Nanobody substitutions against a Butyrivibrio Sel1 repeat-containing protein

A small helical surface rich in lysine and glutamate poses a problem of solvation: a binder must displace water from charged groups and recover that cost through polar pairing and nonpolar packing. The target here, a Sel1 repeat-containing protein from Butyrivibrio or possibly one domain of it, presents such a surface to a 125-residue nanobody. All structures and binding effects are computed rather than measured, and may be mistaken.

Target sequence: MDIQKKQKLLDLIDKAGKGSIEAAEEIAMAYFTGSLEGKKNLVKAKKWASYAAKHGSENAADILKKLS

Starting nanobody: DVQLVESGGGLVQPGGSLRLSCAASGFTFDDYILGWFRQAPGKEREFIGAIFVEEDITYYAISERGRFTISRDNSKNTLYLQMNSLRPEDTAVYYCAAMYGNGGSYSEAENYDYWGQGTLVTVSS

Predicted complex (target, then binder):
């Protein structure tokens, strides 16, 4: 994972920790697709998507459907 | 040689609907994220949504969910944007774009490697 992609992921985690559901959605998608780490991590994708879906994210709910 | 060509833009009245097409050539969709963006006069390029071809999932910017639908037709190698309940604020040049699936954040235009030339949508009475 290059430095710019790593910094983007850390920034998203910080925003999500401050309550951003949009950041949580983006983290879930990044783990689901491998877009930032270069490989998929479906365990983390499910964790972040579950959190975001609980807070009303339809994007995250769609991710959960694909993982089921 | 990736090429993207948008079509379907034009003048439409408020409340109307329009379907944009993006014909793709020179690549297979398999490993790409295919996105739609728009740029209104005097504003920055705005992310609308994307389809992740490998994962077969669509992601929408939260403000556009419900009015806009992204779809594709693999037999025609074509991406679509269905826009409903159009408003004057939707007036913009609409772009389709493609990025490789691990190329970074899909909502940031700078991460997209290939762009169409755009199609103008004007919403006015």
């Amino acid at each position: 994972m290059d430095i710019q992609k790593k910094q983007k992921l850390l920034d998203l985690i910080d925003k999500a920790g401050k309550g951003s559901i949009e950041a949580a959605e983006e983290i879930a998608m990044a783990y689901f697709t491998g877009s930032l780490e270069g490989k998929k991590n479906l365990v983390k994708a499910k964790k972040w998507a579950s959190y975001a879906a609980k807070h009303g994210s339809e994007n995250a709910a769609d991710i959960l459907k694909k993982l089921s | 040689d990736v090429q993207l060509v948008e079509s379907g833009g034009g003048l439409v009245q408020p409340g109307g609907s329009l379907r944009l097409s993006c014909a793709a050539s020179g690549f297979t969709f398999d490993d790409y994220i295919l996105g739609w963006f728009r740029q209104a006069p005097g504003k920055e390029r705005e992310f609308i949504g994307a389809i992740f071809v490998e994962e077969d999932i669509t992601y929408y910017a939260i403000s556009e969910r419900g009015r806009f639908t992204i779809s594709r037709d693999n037999s025609k190698n074509t991406l679509y944007l269905q826009m409903n309940s159009l408003r004057p604020e939707d007036t913009a040049v609409y772009y389709c774009a493609a990025m490789y699936g691990n190329g970074g954040s899909y909502s940031e235009a700078e991460n997209y490697d290939y762009w169409g030339q755009g199609t103008l949508v004007t919403v006015s009475s």

Numbering runs sequentially along each chain and follows no antibody scheme. All substitutions are in the binder, whose variable loops are CDR1, CDR2 and CDR3. Each round is compared with the parent sequence, the best design up to that point, which changes only when a variant ranks above it. The starting nanobody cannot be placed reliably on the target, so its residues have no assignable contacts.

Round 1 introduces I57Y/Y106K, adding an aromatic ring to CDR2 and exchanging one for a positive charge in CDR3. One would expect this variant to bind more weakly than the parent sequence. Its placement is also uncertain, so contacts offer no explanation.

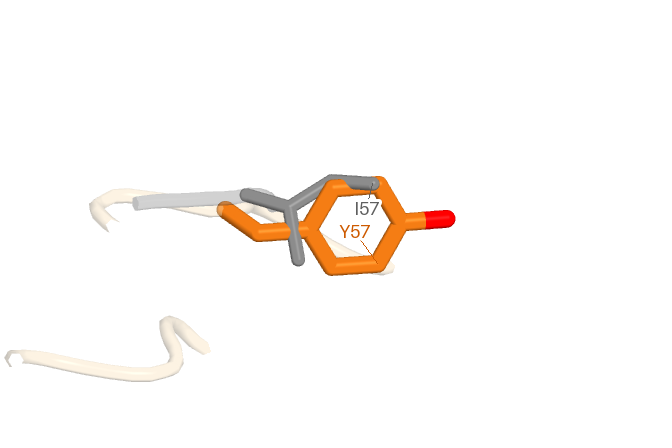
I57Y, with the parent overlaid on the variant's pose and no target residue near enough to draw; close-ups show old side chains in gray, new ones in orange and target residues in blue. Only one of the repeated predictions is pictured each time, with dashes for its possible hydrogen bonds; the description keeps to bonds found in a majority of the models.

Round 2 evaluates T58P/G103L, in CDR2 and CDR3, and the predicted effect is unfavorable. No dependable binding mode emerges. Both substitutions restrict the backbone, which may hinder the loops.

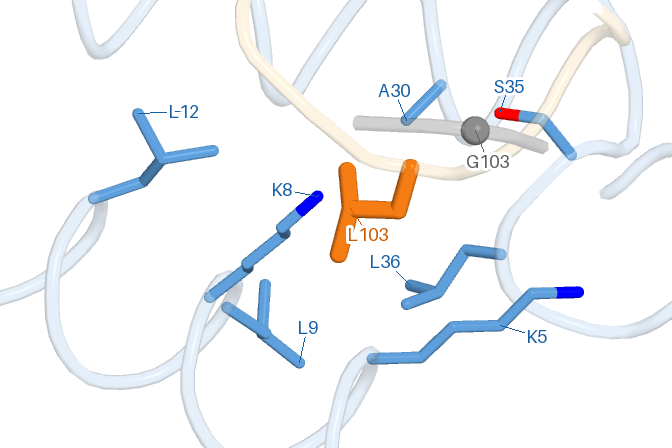
G103L near target K5, K8, L9, L12, A30, S35 and L36, with the parent overlaid on the variant's pose.

In round 3, E55Y/I57R removes an acid from CDR2 and adds a base. With this pair, the binder is expected to bind about as tightly as before, and its orientation remains unresolved.

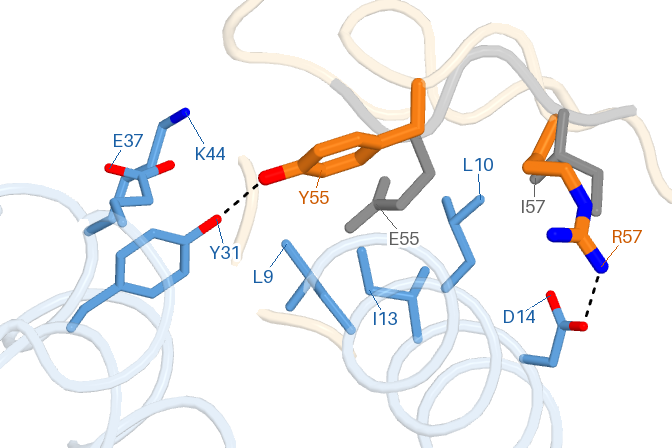
E55Y/I57R near target L9, L10, I13, D14, Y31, E37 and K44, with the parent overlaid on the variant's pose.

Round 4 tests E54D/Y106F, shortening a CDR2 acid and removing a CDR3 hydroxyl. One would expect weaker binding than with the parent sequence. The modelled complex is too uncertain to show why.

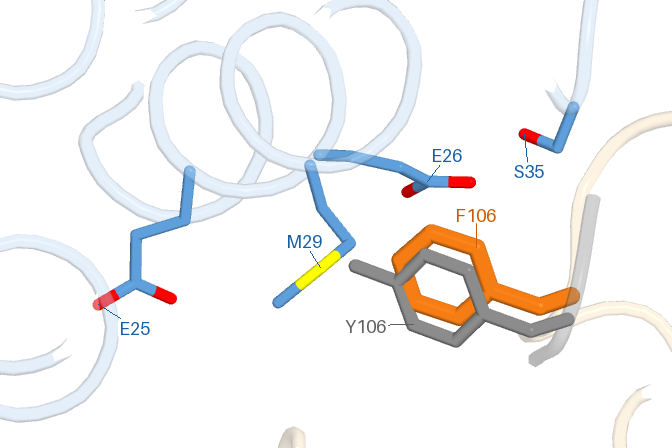
Y106F near target E25, E26, M29 and S35.

Round 5 evaluates S107T, which adds a methyl group in CDR3 while keeping the hydroxyl, and the prediction is neutral. The binder still has no well-defined position.

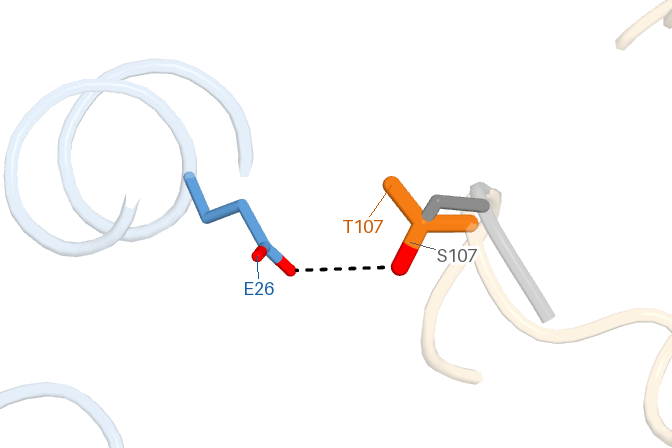
S107T near target E26.

In round 6, N102G/S107A strips two polar groups from CDR3. With these substitutions, the binder is expected to bind less tightly. No trustworthy contacts are available to account for the loss.

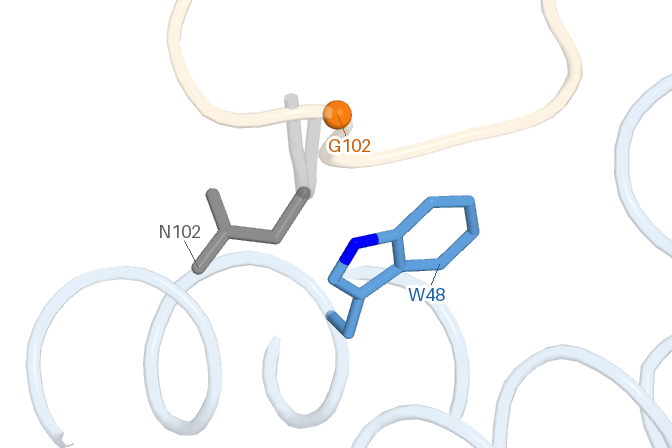
N102G near target W48, with the parent overlaid on the variant's pose.

Round 7 replaces a CDR2 ring with a small polar side chain through Y59S. One would expect the variant to bind about as tightly as the parent sequence, which remains the starting nanobody. Its docking is again ambiguous.

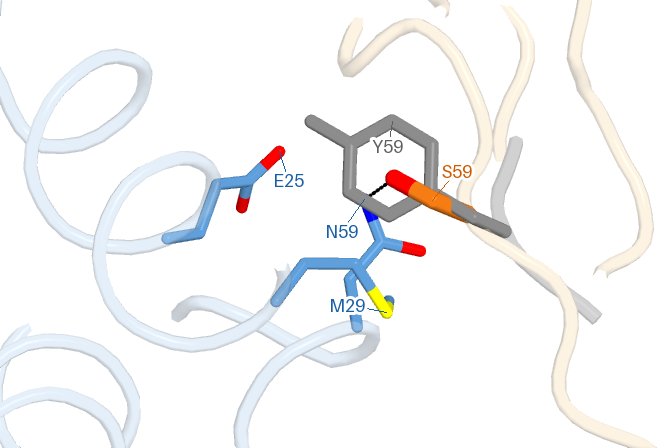
Y59S near target E25, M29 and N59.

Round 8 evaluates Y106F alone, and the predicted effect is strongly favorable. The binder now adopts a well-defined pose, with F106 lying against target E26 and M29. Phenylalanine probably suits the methionine and the aliphatic part of the glutamate, whereas a tyrosine hydroxyl may be crowded or poorly solvated there. The round 4 variant differs from this one only by E54D, which implicates the shorter acid in that result. Y106F is carried forward.

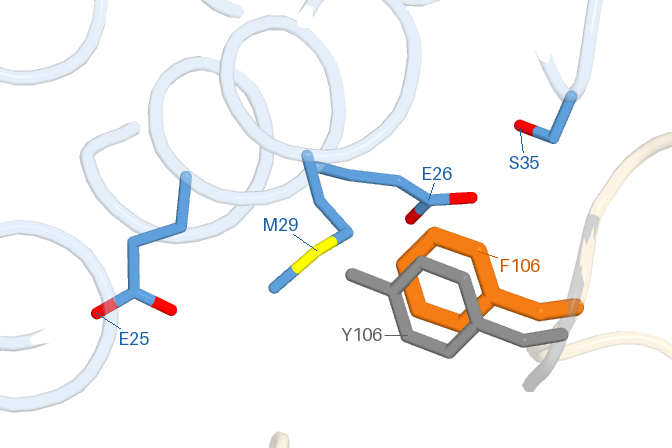
Y106F beside target E25, E26, M29 and S35.

Round 9 makes E108S in CDR3, where the glutamate rests against target K8 and forms a salt bridge with it. With serine, the binder is expected to bind less tightly. S108 only grazes the lysine, so the loss of charge and reach is the likely cause.

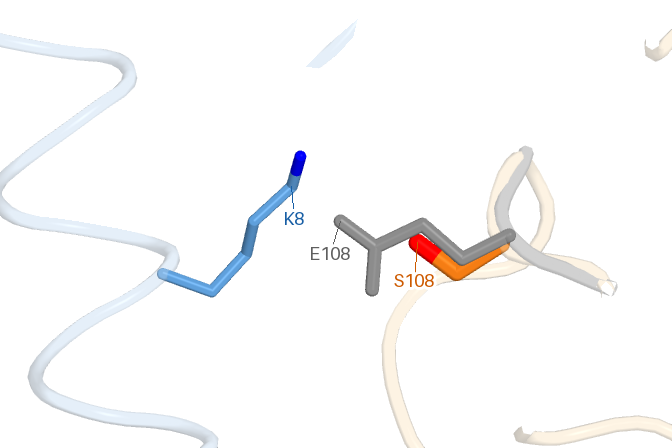
E108S near target K8.

Round 10 tests D56I/F106Y. In CDR2, D56 holds target K66 through a salt bridge and a backbone hydrogen bond, while F106 contacts target E26 and M29. One would expect the variant to bind far more weakly than the parent sequence. The defined pose disappears. Restoring tyrosine could be enough to explain this, so the cost of losing the aspartate is unknown.

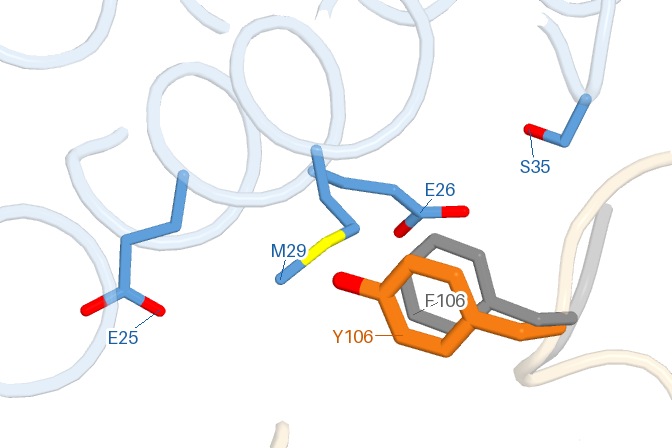
F106Y near target E25, E26, M29 and S35, with the variant overlaid on the parent's pose.

Round 11 evaluates I57W, at an isoleucine nestled among target M29, F32, D62, I63 and K66. The prediction is strongly unfavorable, and the binder can no longer be placed reliably. Tryptophan is also hydrophobic, so its bulk or shape is probably the difficulty.

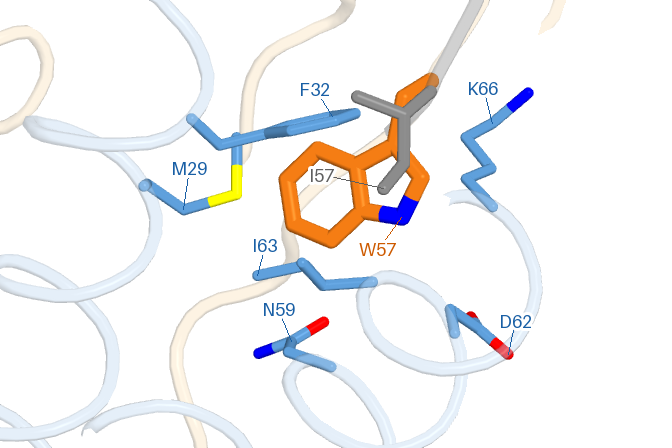
I57W among target M29, F32, N59, D62, I63 and K66.

In round 12, F52Y/D56S alters a CDR2 ring that lies on target M29 and T33, along with the acid paired with target K66. With both changes, the binder is expected to bind much less tightly. Its orientation becomes uncertain, perhaps through burial of the new hydroxyl, loss of the salt bridge, or both.

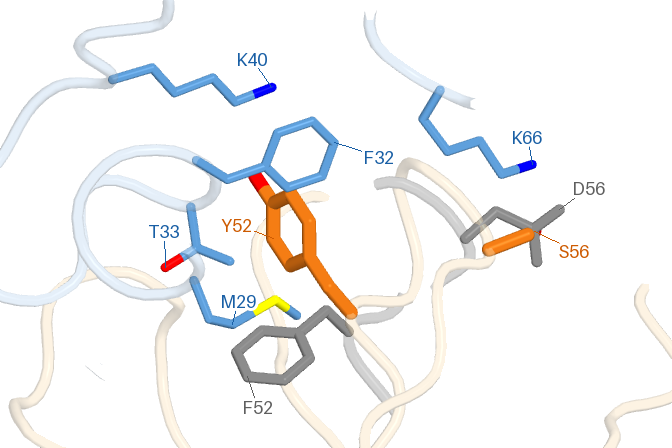
F52Y/D56S near target M29, F32, T33, K40 and K66.

Round 13 makes E108Y, replacing the salt-bridge partner of target K8. One would expect this variant to bind more weakly than the parent sequence. Y108 still lies against the lysine and forms a hydrogen bond with it. Since neither serine nor tyrosine matches glutamate, the negative charge appears to matter more than contact alone.

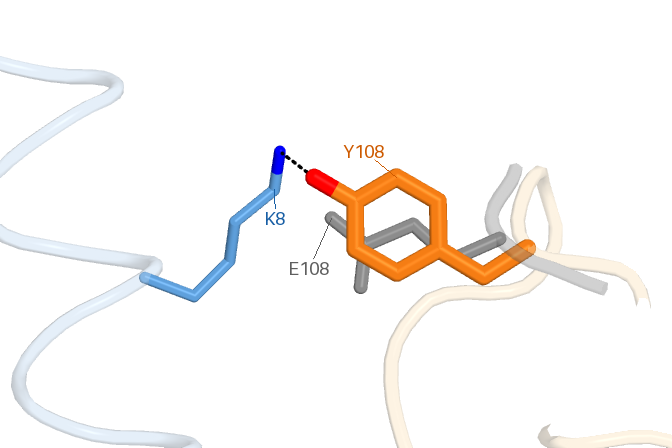
E108Y near target K8.

Round 14 evaluates E55Y, at a glutamate that contacts target F32 and T33 and both leans on and pairs with target K40. The predicted effect is strongly unfavorable, leaving no clear binding mode. A neutral ring presumably cannot replace the charge pair. The same substitution was part of the neutral round 3, but the parent sequence then had no defined interface to lose.

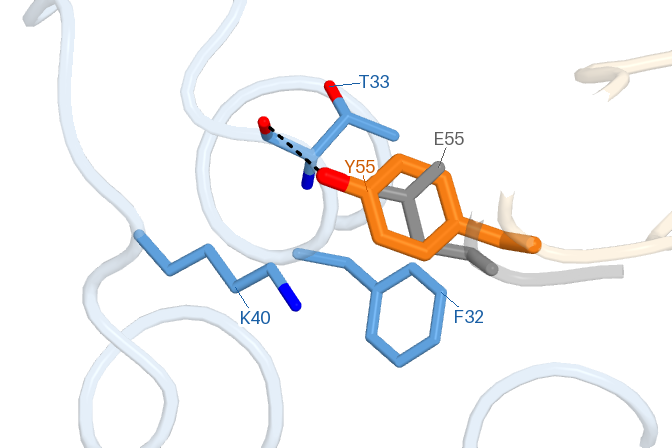
E55Y near target F32, T33 and K40.

Round 15 tests I57D/Y59L. I57 occupies the patch around target M29, F32 and I63, while Y59 contacts target E25, M29 and N59 and hydrogen bonds to that glutamate. With this pair, the binder is expected to bind far less tightly. The pose is unresolved. A charge in a largely nonpolar patch and the loss of the tyrosine's interactions are both plausible causes.

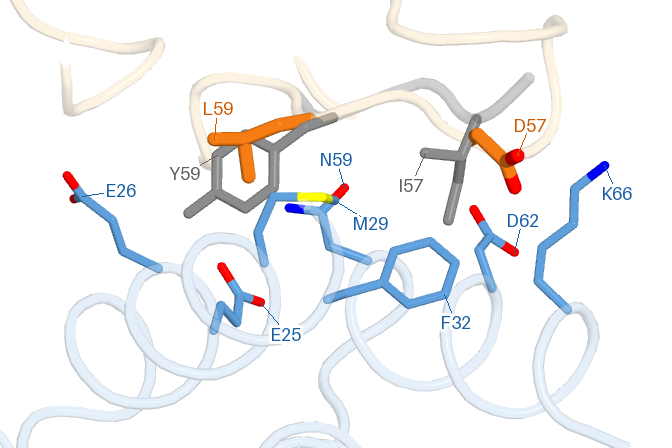
I57D/Y59L near target E25, E26, M29, F32, N59, D62 and K66, with the variant overlaid on the parent's pose.

In round 16, E55H/F106V replaces the partner of target K40 and the ring on target E26 and M29. One would expect much weaker binding than with the parent sequence. No reliable contacts can be assigned. Histidine lacks the negative charge and valine the reach of a ring, but their effects cannot be separated.

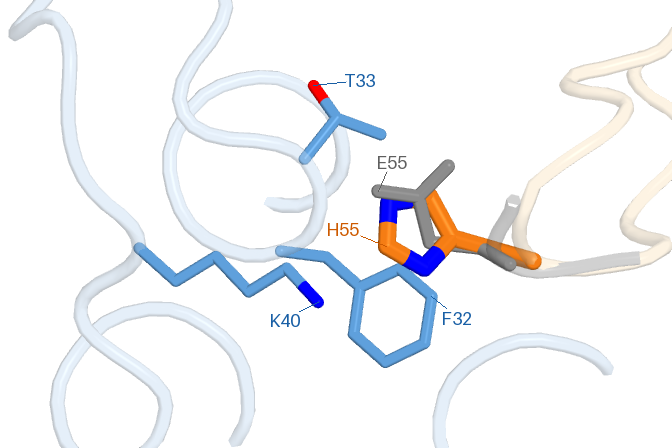
E55H near target F32, T33 and K40.

Round 17 evaluates F52V/Y59M, removing two rings that touch target M29, along with a hydrogen bond to target E25. The prediction is strongly unfavorable, and the complex loses its definition. Aliphatic side chains may cover this surface less well, although either substitution could dominate.

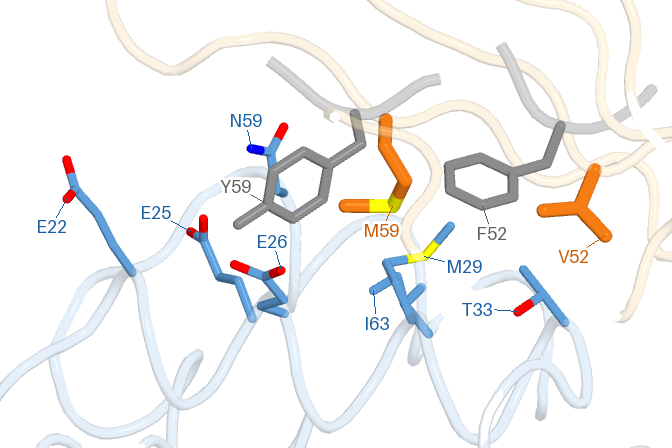
F52V/Y59M near target E22, E25, E26, M29, T33, N59 and I63.

Round 18 makes Y100K/S107T in CDR3, where Y100 has no persistent target contact and S107 hydrogen bonds to target E26. With these substitutions, the binder is expected to bind more tightly, and both enter the parent sequence. T107 keeps the hydrogen bond and K100 finds no lasting partner, so contacts do not explain the gain. S107T alone was neutral in round 5, but in a different background, which leaves the credit unassigned.

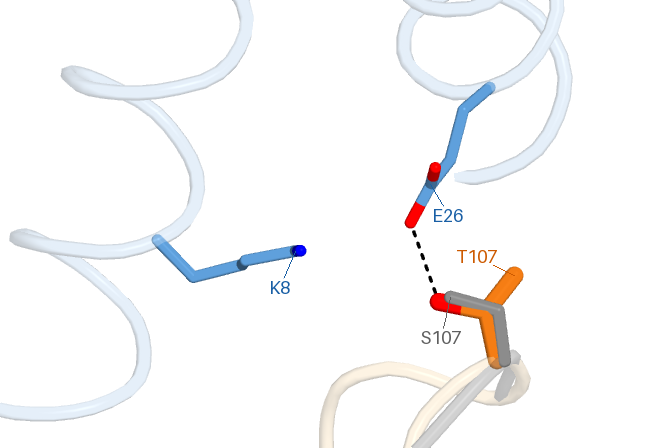
S107T near target K8 and E26.

Round 19 tests I33A/T58N. In CDR1, I33 does not consistently reach the target, while T58 in CDR2 brushes target M29, N59 and D62. One would expect the variant to bind more tightly than the parent sequence, and both substitutions are kept. A33 likewise lacks a stable contact and N58 only skims target M29 and N59, but binder F52 gains packing against target S35. The loops may settle differently, an effect that cannot be traced to either substitution alone.

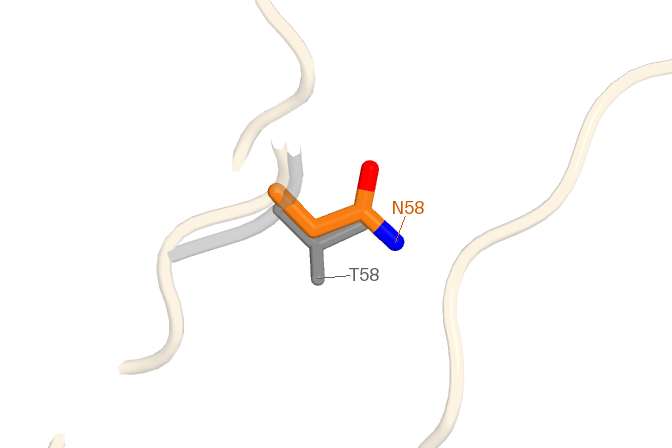
T58N, with no target residue near enough to draw.

The best design overall carries I33A/T58N/Y100K/Y106F/S107T. It has a well-defined modelled interface and is predicted to bind far better than the starting nanobody.

Final sequence: DVQLVESGGGLVQPGGSLRLSCAASGFTFDDYALGWFRQAPGKEREFIGAIFVEEDINYYAISERGRFTISRDNSKNTLYLQMNSLRPEDTAVYYCAAMKGNGGSFTEAENYDYWGQGTLVTVSS

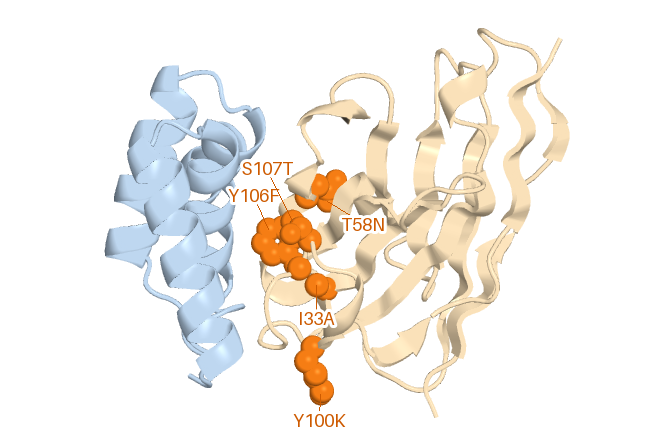
The final complex, with the target in pale blue, the binder in pale orange and side chains that differ from the start as orange spheres.

For this target, the predictions favor closely fitted nonpolar side chains around target M29. Binder position 106 does best with phenylalanine, against target E26 and M29, and position 57 with isoleucine, among target M29, F32 and I63. Binder F52 lies on target T33 and S35 in the final model, and binder Y59 combines ring packing with a hydrogen bond to target E25. The case for keeping those two rings rests on their contacts and on paired substitutions.

Around this center, the predictions favor acids facing the target's lysines: binder E54 and E55 with target K40, binder D56 with target K66, and binder E108 with target K8. The target's acids are met by the hydroxyls of binder S105 and T107 at target E26, and by binder framework residue R65 at target E25 and E58. The binder pairs K100/T107 and A33/N58 are also favored, for less clear reasons. The changes to avoid, on these predictions, are a hydroxyl on the ring at binder position 106, the bulk of tryptophan at 57, a shorter acid at 54, and loss of the negative charge at 55 or 108.